# Mutating a minibinder against a Nostoc thioesterase

A glutamine stands out on one strand of this target, a polar side chain within reach of a helix from the starting binder. The target is a thioesterase family protein from an unclassified Nostoc, possibly a single domain of it, and the binder is a 66-residue minibinder. Every structure and binding outcome here is computed rather than measured.

Target: MEKFFDTSIELQIKTYDIDFAGVVSNIVYVRWLEDLRLAMLAKHYPLNDQLNQGLAPAIVQTRIDYKKALSLFDRIYGRIWVSDIQKIKVVINFEILHNQEVAAFAEQTGLFVELTRKRPVAIPDDLKAKYETWLTK

Starting binder: MSNRFTTPYIPPYILQTEEIGIFTAEEVIDLIRENVDDEEMAEDLIELVRELAEQNGGDPLFEVGR

This is the structural model for those sequences.
């Protein structure tokens, strides 16, 4: 099923990601969400262009629902997409996949900050326009 | 069996405050009303805080930090 800004990358589990129980530590999943956001932005809404406009995204909520433990030799993929855009917020959804099964779901809520005064602003008009165009197809 | 991690974490500059700490949703809303002078943005932020609270069981603690 196609999603807005839908992006997938292979993720790598490193030896230092493994806790004493032999599974991926929960904090590693948070880093993977950042990696996925960077990949999505690079493909669909480049961060450098936002910074040139004096804007930066900020995350104000992270939710991770851990379904299955992951181990050092597991081959995993991350999937990220934008599920909602409102006046001041964007909602981002994530799946961490192993053998086509969901090992974790995640959701982040973000907004944009104007950098000169560090104030929240409404979602940029060009991002809203991209989302509205996508909804009509 | 699912395990959950959830944390409403708000940088103080989004609330236009220098306060840091752990706050209830009502306390965060009070900070917005005290510090955000753009009335339309204040209303939008209050609505966001209420939505985040509902998503987190109705009365979560919010971390406001740097």
């Amino acid at each position: 099923m196609e999603k807005f800004f839908d992006t997938s990358i292979e993720l790598q589990i490193k030896t230092y990601d493994i806790d004493f129980a032999g599974v991926v530590s929960n904090i590693v999943y948070v880093r993977w969400l950042e990696d996925l956001r960077l990949a999505m932005l690079a493909k669909h809404y480049p961060l450098n262009d936002q910074l040139n406009q004096g804007l930066a995204p900020a995350i104000v909520q992270t939710r991770i629902d851990y379904k299955k433990a992951l181990s050092l030799f597991d081959r995993i993929y991350g999937r990220i997409w934008v599920s909602d855009i409102q006046k001041i917020k964007v909602v981002i959804n994530f799946e961490i996949l192993h053998n086509q099964e969901v090992a974790a779901f995640a959701e982040q809520t973000g907004l944009f900050v104007e950098l000169t005064r560090k104030r929240p602003v409404a979602i940029p008009d060009d991002l809203k326009a991209k989302y509205e165009t996508w909804l009509t197809k | 069996m699912s395990n959950r991690f959830t944390t409403p974490y708000i940088p103080p500059y989004i609330l236009q405050t220098e306060e840091i700490g752990i706050f209830t949703a009502e306390e965060v809303i009070d900070l917005i009303r005290e510090n955000v002078d753009d009335e339309e943005m204040a209303e939008d932020l209050i609505e966001l805080v209420r939505e985040l609270a509902e998503q987190n069981g109705g009365d979560p603690l919010f971390e406001v930090g740097r």

The glutamine is target Gln61. The binder's first strand runs alongside it, making backbone hydrogen bonds to the target between Val60 and Tyr66. The loop that follows lies against target Leu111, Val113, Lys118 and Arg119, and the binder's second helix stretches from target Lys87, Ile88 and Lys89 to Gln61. Each trial mutates the parent, meaning the best binder so far, and is judged against it.

## Trial 1: p.Arg4Lys

Binder Arg4, in the first strand, sits near the like charge of target Arg63. Predicted binding after p.Arg4Lys is on par with that of the parent, which stays. The lysine rests against target Asp65. It keeps the positive charge, which probably explains why so little changes.

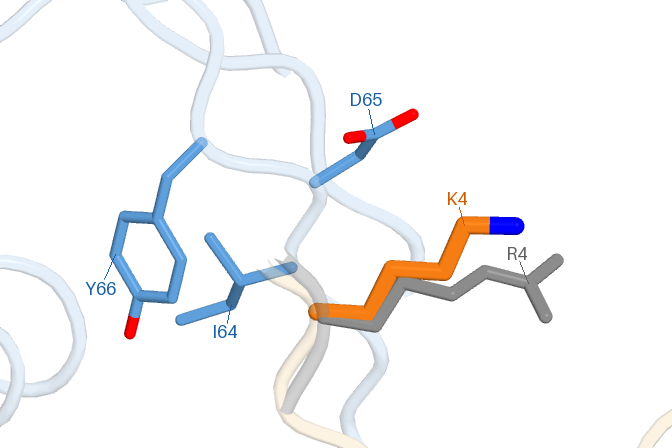
p.Arg4Lys beside target Ile64, Asp65 and Tyr66, with the old side chain gray, the new one orange and target residues blue. The close-ups each come from a single predicted structure, whose polar contacts are dashed; some don't hold up in repeat predictions, and the text doesn't count them.

## Trial 2: p.Ile14Arg

Binder Ile14, in the loop after the strand, touches target Leu111. Following p.Ile14Arg, the binder is predicted to bind much more weakly, and the mutation is dropped. The variant has no reliable placement on the target. The likely cause is a long, charged side chain pressed into a hydrophobic patch that cannot replace the water it loses.

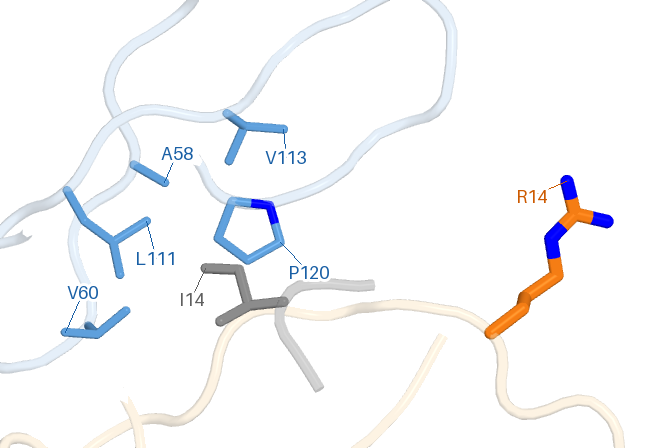
p.Ile14Arg laid onto the parent's pose, with target Ala58, Val60, Leu111, Val113 and Pro120.

## Trial 3: p.Gln16Phe + p.Asn56Thr

Both positions lie in binder loops. Gln16 hydrogen-bonds to the backbone of target Lys118 and leans on target Arg119, while Asn56 hydrogen-bonds to target Gln61. Predicted affinity after the pair is reduced, so the parent stays. The binding position becomes uncertain. Phenylalanine's ring cannot make the glutamine's hydrogen bond and threonine has less reach than asparagine, so either mutation could be responsible.

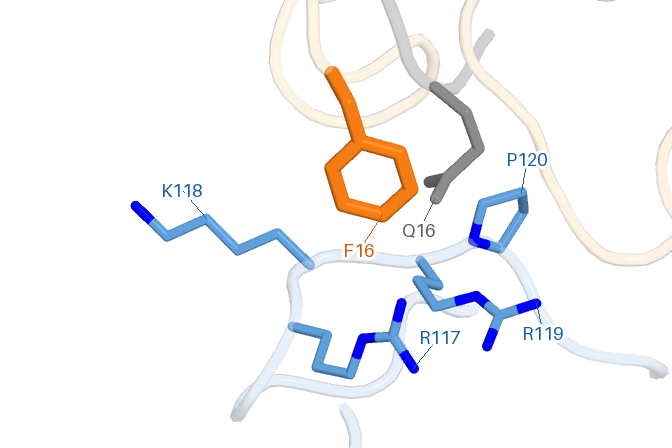
p.Gln16Phe with target Arg117, Lys118, Arg119 and Pro120.

## Trial 4: p.Pro8Phe

Binder Pro8, in the first strand, only grazes target Val60 and Gln61. Put simply, p.Pro8Phe is predicted to make the binder stick far more tightly, and the variant becomes the parent.

The phenylalanine lies against target Gln61. Binder Arg4 gains a salt bridge to target Asp65 and touches target Arg63, while binder Thr6 leaves that arginine and binder Asn56 loses its hydrogen bond to target Gln61. Proline lacks a backbone NH and fits poorly in a strand, so the gain plausibly combines a more regular strand with better cover for the glutamine.

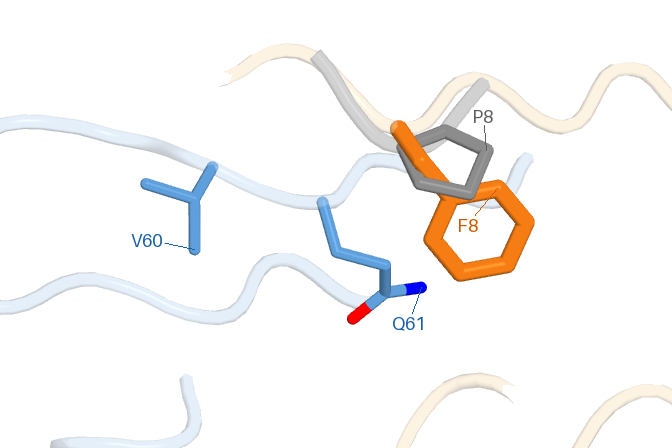
p.Pro8Phe with target Val60 and Gln61.

## Trial 5: p.Asp44Gln

Binder Asp44, in the second helix, contacts target Lys87 and Ile88 and forms a salt bridge with the lysine. All told, the p.Asp44Gln variant is expected to bind no differently, and it is not kept. Glutamine touches the same residues without the salt bridge. Binder Glu40 also loses its packing against target Lys87, as does binder Leu52 against target Thr109. The bridge seems dispensable, perhaps because water competes for charges at the surface.

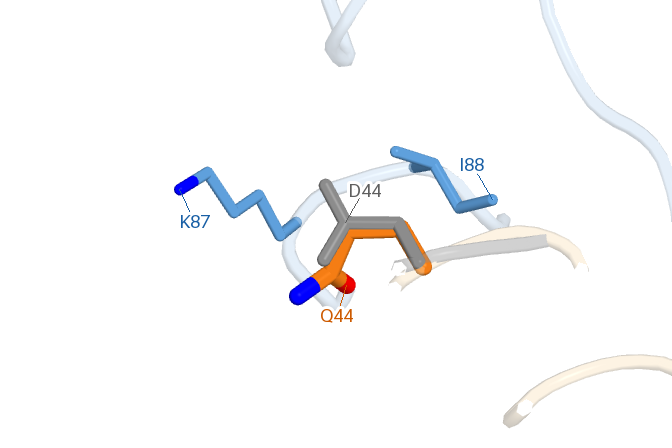
p.Asp44Gln with target Lys87 and Ile88.

## Trial 6: p.Thr7Gln + p.Phe8Leu

In the binder's first strand, Thr7 pairs through its backbone with target Thr62, and Phe8 lies against target Gln61. Modelled binding after these mutations is better than that of the parent, and both are carried forward.

Gln7 and Leu8 preserve those contacts. Binder Gln55 and Asn56 now hydrogen-bond to target Gln61, and binder Phe5 reaches target Thr62, while binder Arg4 no longer rests on target Arg63. The smaller leucine may leave room for polar partners around Gln61, but neither mutation can be credited alone.

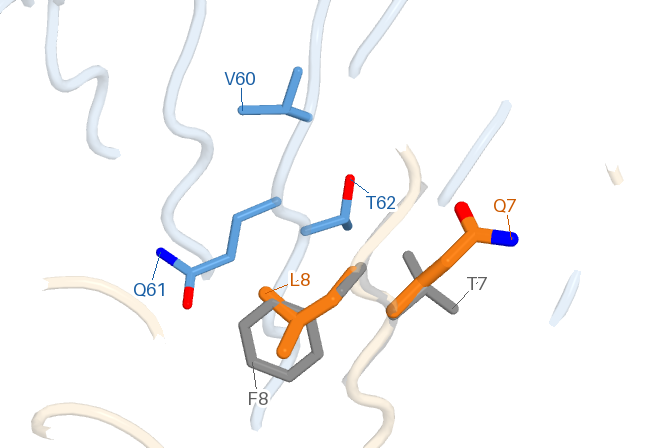
p.Thr7Gln + p.Phe8Leu with target Val60, Gln61 and Thr62.

## Trial 7: p.Glu39Pro

Binder Glu39, at the start of the second helix, has no lasting contact with the target. Following p.Glu39Pro, the binder is predicted to bind as strongly as before, and the parent is retained. The proline also stays clear of the target. A helix's first turn often accepts proline, which may be why it is harmless here.

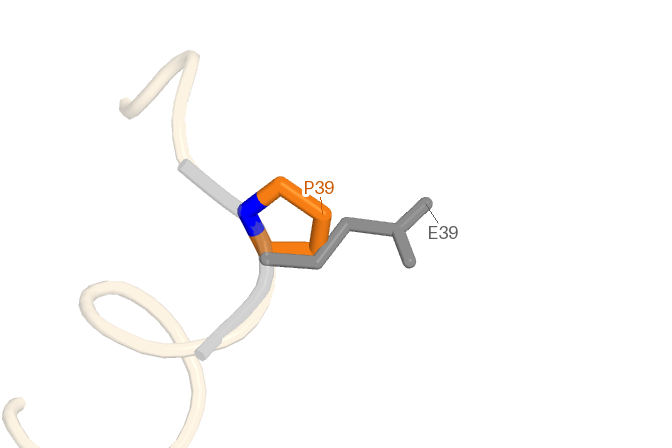
p.Glu39Pro, with no target residue close enough to draw.

## Trial 8: p.Leu52Asp

Binder Leu52, in the second helix, nestles against target Gln61 and Thr109. Computed affinity after p.Leu52Asp is sharply reduced, and the mutation is discarded. No dependable complex emerges. Although both target residues are polar, they seem to favor a nonpolar cover, and aspartate would give up that packing while partly burying a charge.

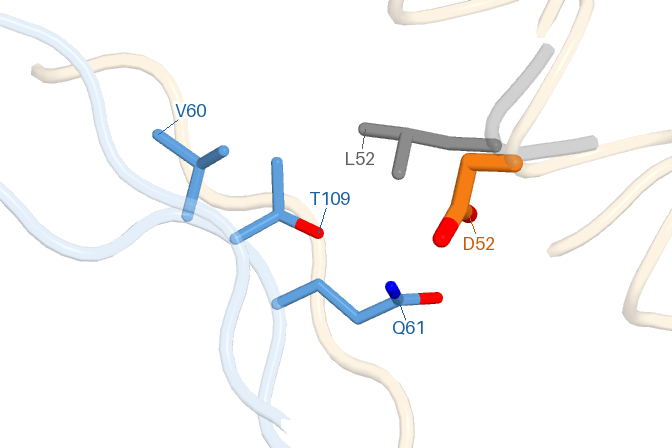
p.Leu52Asp laid onto the parent's pose, with target Val60, Gln61 and Thr109.

## Trial 9: p.Phe5Pro + p.Glu40Tyr

Binder Phe5, in the first strand, fits among target Val30, Thr62, Ile64 and Tyr66 and pairs with the backbone of Ile64. Binder Glu40, in the second helix, forms a salt bridge with target Lys87. The pair is predicted to make the binder stick far less tightly, so the parent stays.

The variant cannot be placed with confidence. Proline is the stronger suspect, since it removes both the aromatic ring and a backbone NH from a paired strand. Tyrosine also removes a charge, however, and the effects are not separated.

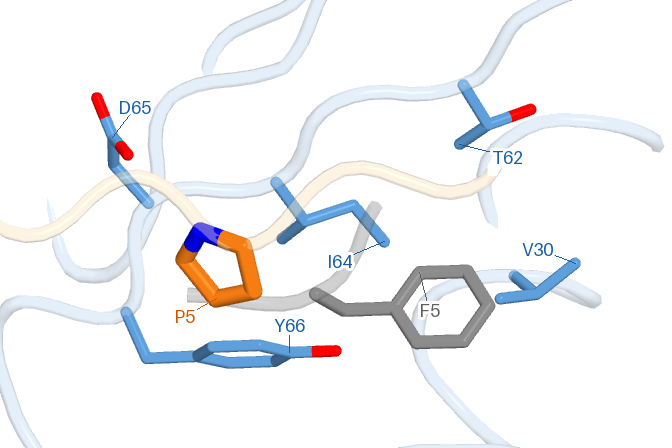
p.Phe5Pro with target Val30, Thr62, Ile64, Asp65 and Tyr66.

## Trial 10: p.Arg4His + p.Leu52Tyr

Binder Arg4 now forms a salt bridge with target Asp65 while sitting near target Arg63, and binder Leu52 covers target Gln61 and Thr109. All told, the double variant is predicted to bind much more weakly, and it is set aside.

His4 only brushes target Ile64, Asp65 and Tyr66. Tyr52 keeps the leucine's contacts and adds a hydrogen bond to target Thr109, but binder Leu48 comes away from target Ile88 and Lys89, and binder Ile14 from target Val113. The missing salt bridge, a helix shifted by tyrosine, or both could outweigh the new bond.

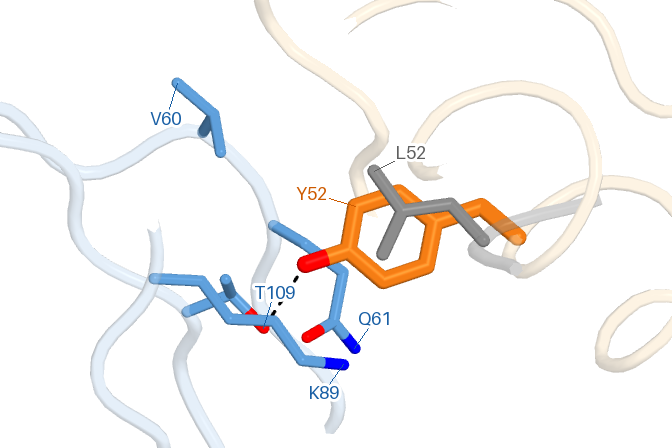
p.Leu52Tyr with target Val60, Gln61, Lys89 and Thr109.

## Trial 11: p.Leu31Lys

Binder Leu31, in the first helix, makes no consistent contact with the target. Predicted binding after p.Leu31Lys matches that of the parent, which remains in place. The lysine is likewise outside the interface, probably explaining the tolerance. Elsewhere, binder Gln16 recovers its hydrogen bond to the backbone of target Lys118, and binder Arg4 moves away from target Arg63.

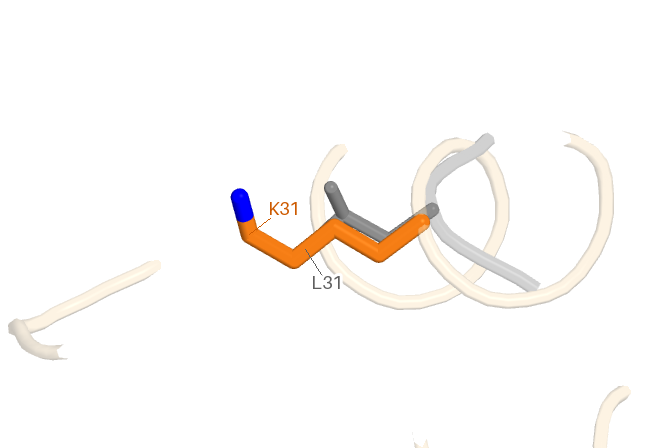
p.Leu31Lys, with no target residue near enough to show.

## Trial 12: p.Thr6Val + p.Thr17Asp

In this parent, binder Thr6 in the first strand touches target Arg63, while binder Thr17 in the following loop has no regular target partner. Following both mutations, the binder is expected to bind far more weakly, and neither is kept. Its position on the target is poorly defined. Valine removes a hydroxyl and aspartate adds a charge that might disturb the loop, but the contacts do not explain so large a loss.

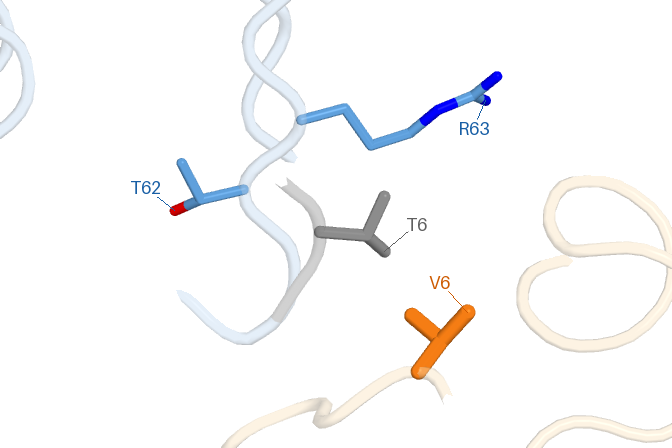
p.Thr6Val laid onto the parent's pose, with target Thr62 and Arg63.

## Trial 13: p.Glu40Gln + p.Gln55Glu

On the binder's second helix, Glu40 forms a salt bridge with target Lys87 and Gln55 hydrogen-bonds to target Gln61. Modelled affinity after the pair is essentially unchanged, so the parent stays. Gln40 hardly reaches the lysine. Glu55 keeps the hydrogen bond but sits near the like charge of target Glu107. Both changes appear tolerable, though opposing effects could be cancelling.

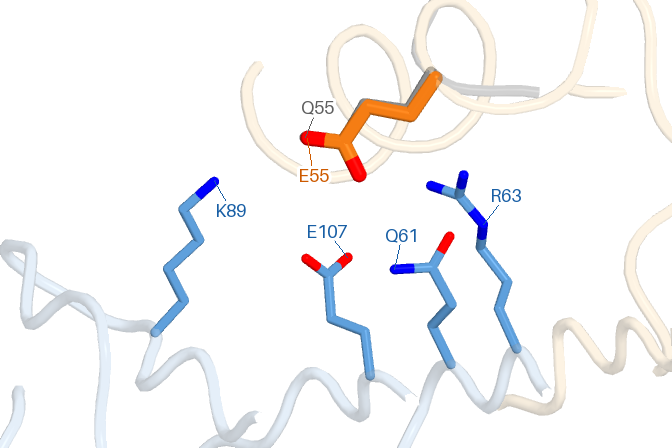
p.Gln55Glu with target Gln61, Arg63, Lys89 and Glu107.

## Trial 14: p.Pro12Ala

Binder Pro12, in the loop just before Tyr13 and Ile14, has no persistent contact with the target. Put simply, p.Pro12Ala is predicted to make the binder stick more tightly, and the variant becomes the parent. Alanine gains no steady contact either, so the contacts offer no explanation. A less constrained backbone may help the neighboring residues settle.

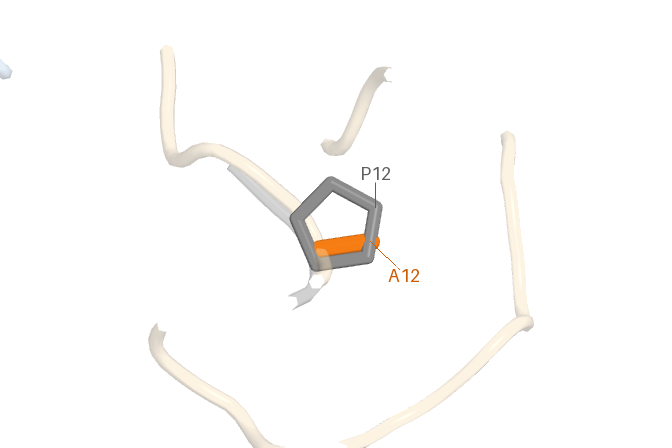
p.Pro12Ala, with no target residue close enough to appear.

## Trial 15: p.Leu52Phe

Binder Leu52 still lies against target Gln61 and Thr109. All told, the p.Leu52Phe variant is predicted to bind about as well as the parent, and it is not adopted.

The ring keeps those contacts and extends to target Val60. Binder Ile14 gains contact with target Leu111 and binder Glu40 with target Lys87, while binder Leu48 loses target Ile88. A larger nonpolar residue apparently fits, which suggests that ring size alone does not explain trial 10.

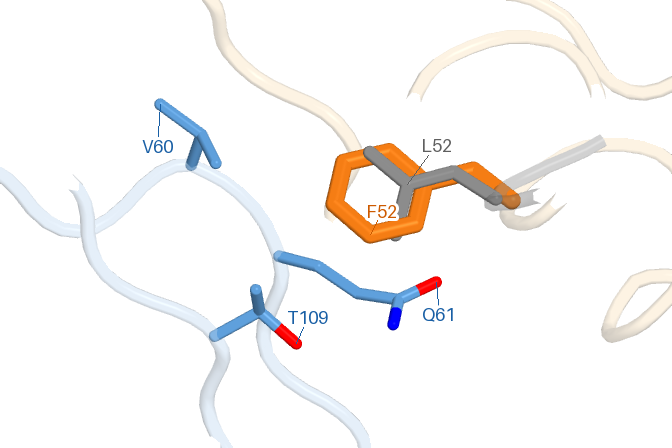
p.Leu52Phe with target Val60, Gln61 and Thr109.

## Trial 16: p.Thr6Trp + p.Met41Phe

Binder Thr6 touches target Arg63, and binder Met41, in the second helix, sits among target Ile88, Pro120 and Val121. Computed binding after the pair is far worse than that of the parent, which is retained.

Both rings keep their predecessors' partners. Binder Ile14 picks up target Leu111, while binder Gln55 loses its hydrogen bond to target Gln61. These small shifts hardly account for the drop. Either bulky ring may strain the fit.

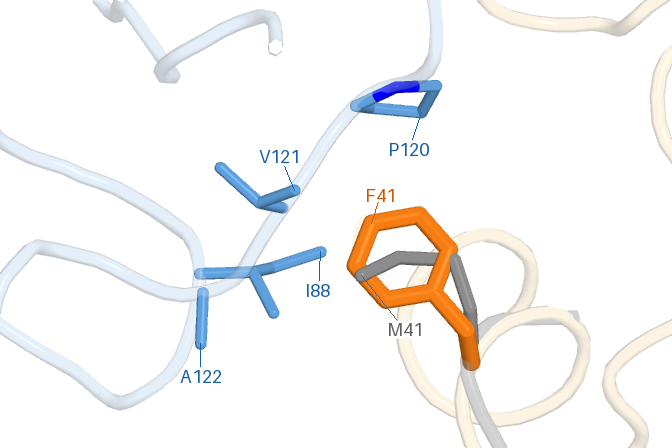
p.Met41Phe with target Ile88, Pro120, Val121 and Ala122.

## Trial 17: p.Tyr13Phe

Binder Tyr13, in the loop, rests against target Val113 and Lys118. Following p.Tyr13Phe, the binder is predicted to bind as strongly as before, and the parent stands. Phenylalanine holds the same contacts, suggesting that the hydroxyl contributes little.

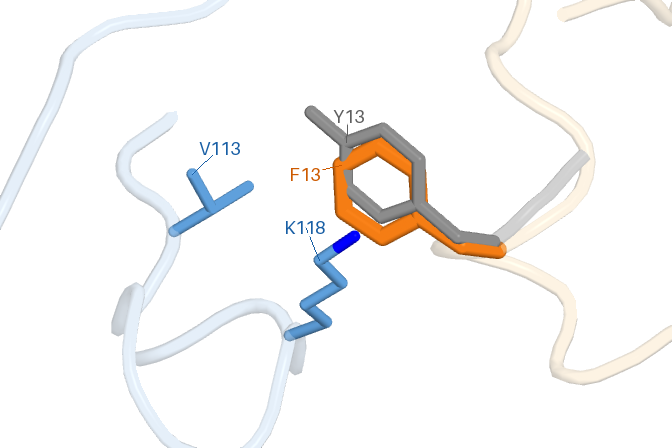
p.Tyr13Phe with target Val113 and Lys118.

## The resulting design

The best design is the variant from trial 14, which differs from the start by p.Thr7Gln + p.Pro8Leu + p.Pro12Ala. It is predicted to bind far more strongly than the starting binder, with a confidently modelled interface.

Final binder: MSNRFTQLYIPAYILQTEEIGIFTAEEVIDLIRENVDDEEMAEDLIELVRELAEQNGGDPLFEVGR

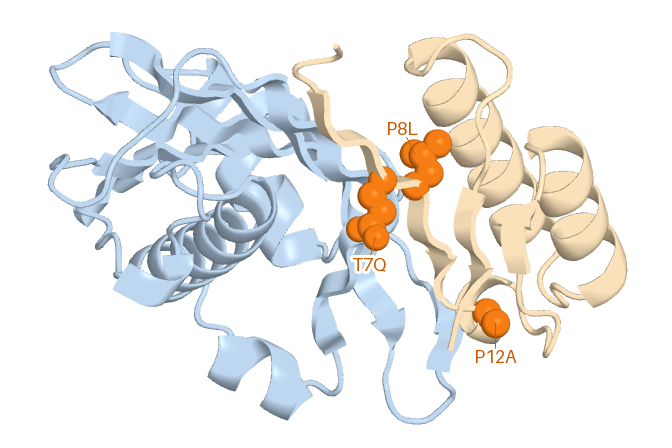
The final complex, with the target pale blue, the binder pale orange and side chains that differ from the start as orange spheres.

## What this target wants

The predictions favor a regular binder strand whose residues 3, 5, 7 and 9 pair with the backbones of target Tyr66, Ile64, Thr62 and Val60. Phenylalanine at binder position 5 fills the space beside target Val30, and arginine at position 4 reaches target Asp65. Around target Gln61, the favored arrangement is leucine or phenylalanine at binder positions 8 and 52, with hydrogen-bonding side chains at 55 and 56.

Hydrophobic packing carries much of the rest. Binder position 13 accepts tyrosine or phenylalanine against target Val113 and Lys118, and Ile14 lies against target Val113 and Pro120. Binder Met41 and Leu48 flank target Ile88. Alanine is favored over proline at binder position 12.

Binder Asp37, Glu40, Asp44 and Glu51 meet target Arg119, Lys87 and Lys89 in salt bridges, although those from positions 40 and 44 each look expendable. Binder positions 31 and 39 tolerate the changes tried.

The clearest things to avoid are proline at binder position 8, arginine at 14 and aspartate at 52. Proline at 5, histidine at 4, tyrosine at 40 or 52, phenylalanine at 41 and the mutations at 6, 16, 17 and 56 also call for caution, but their predicted losses all come from pairs and cannot be assigned individually.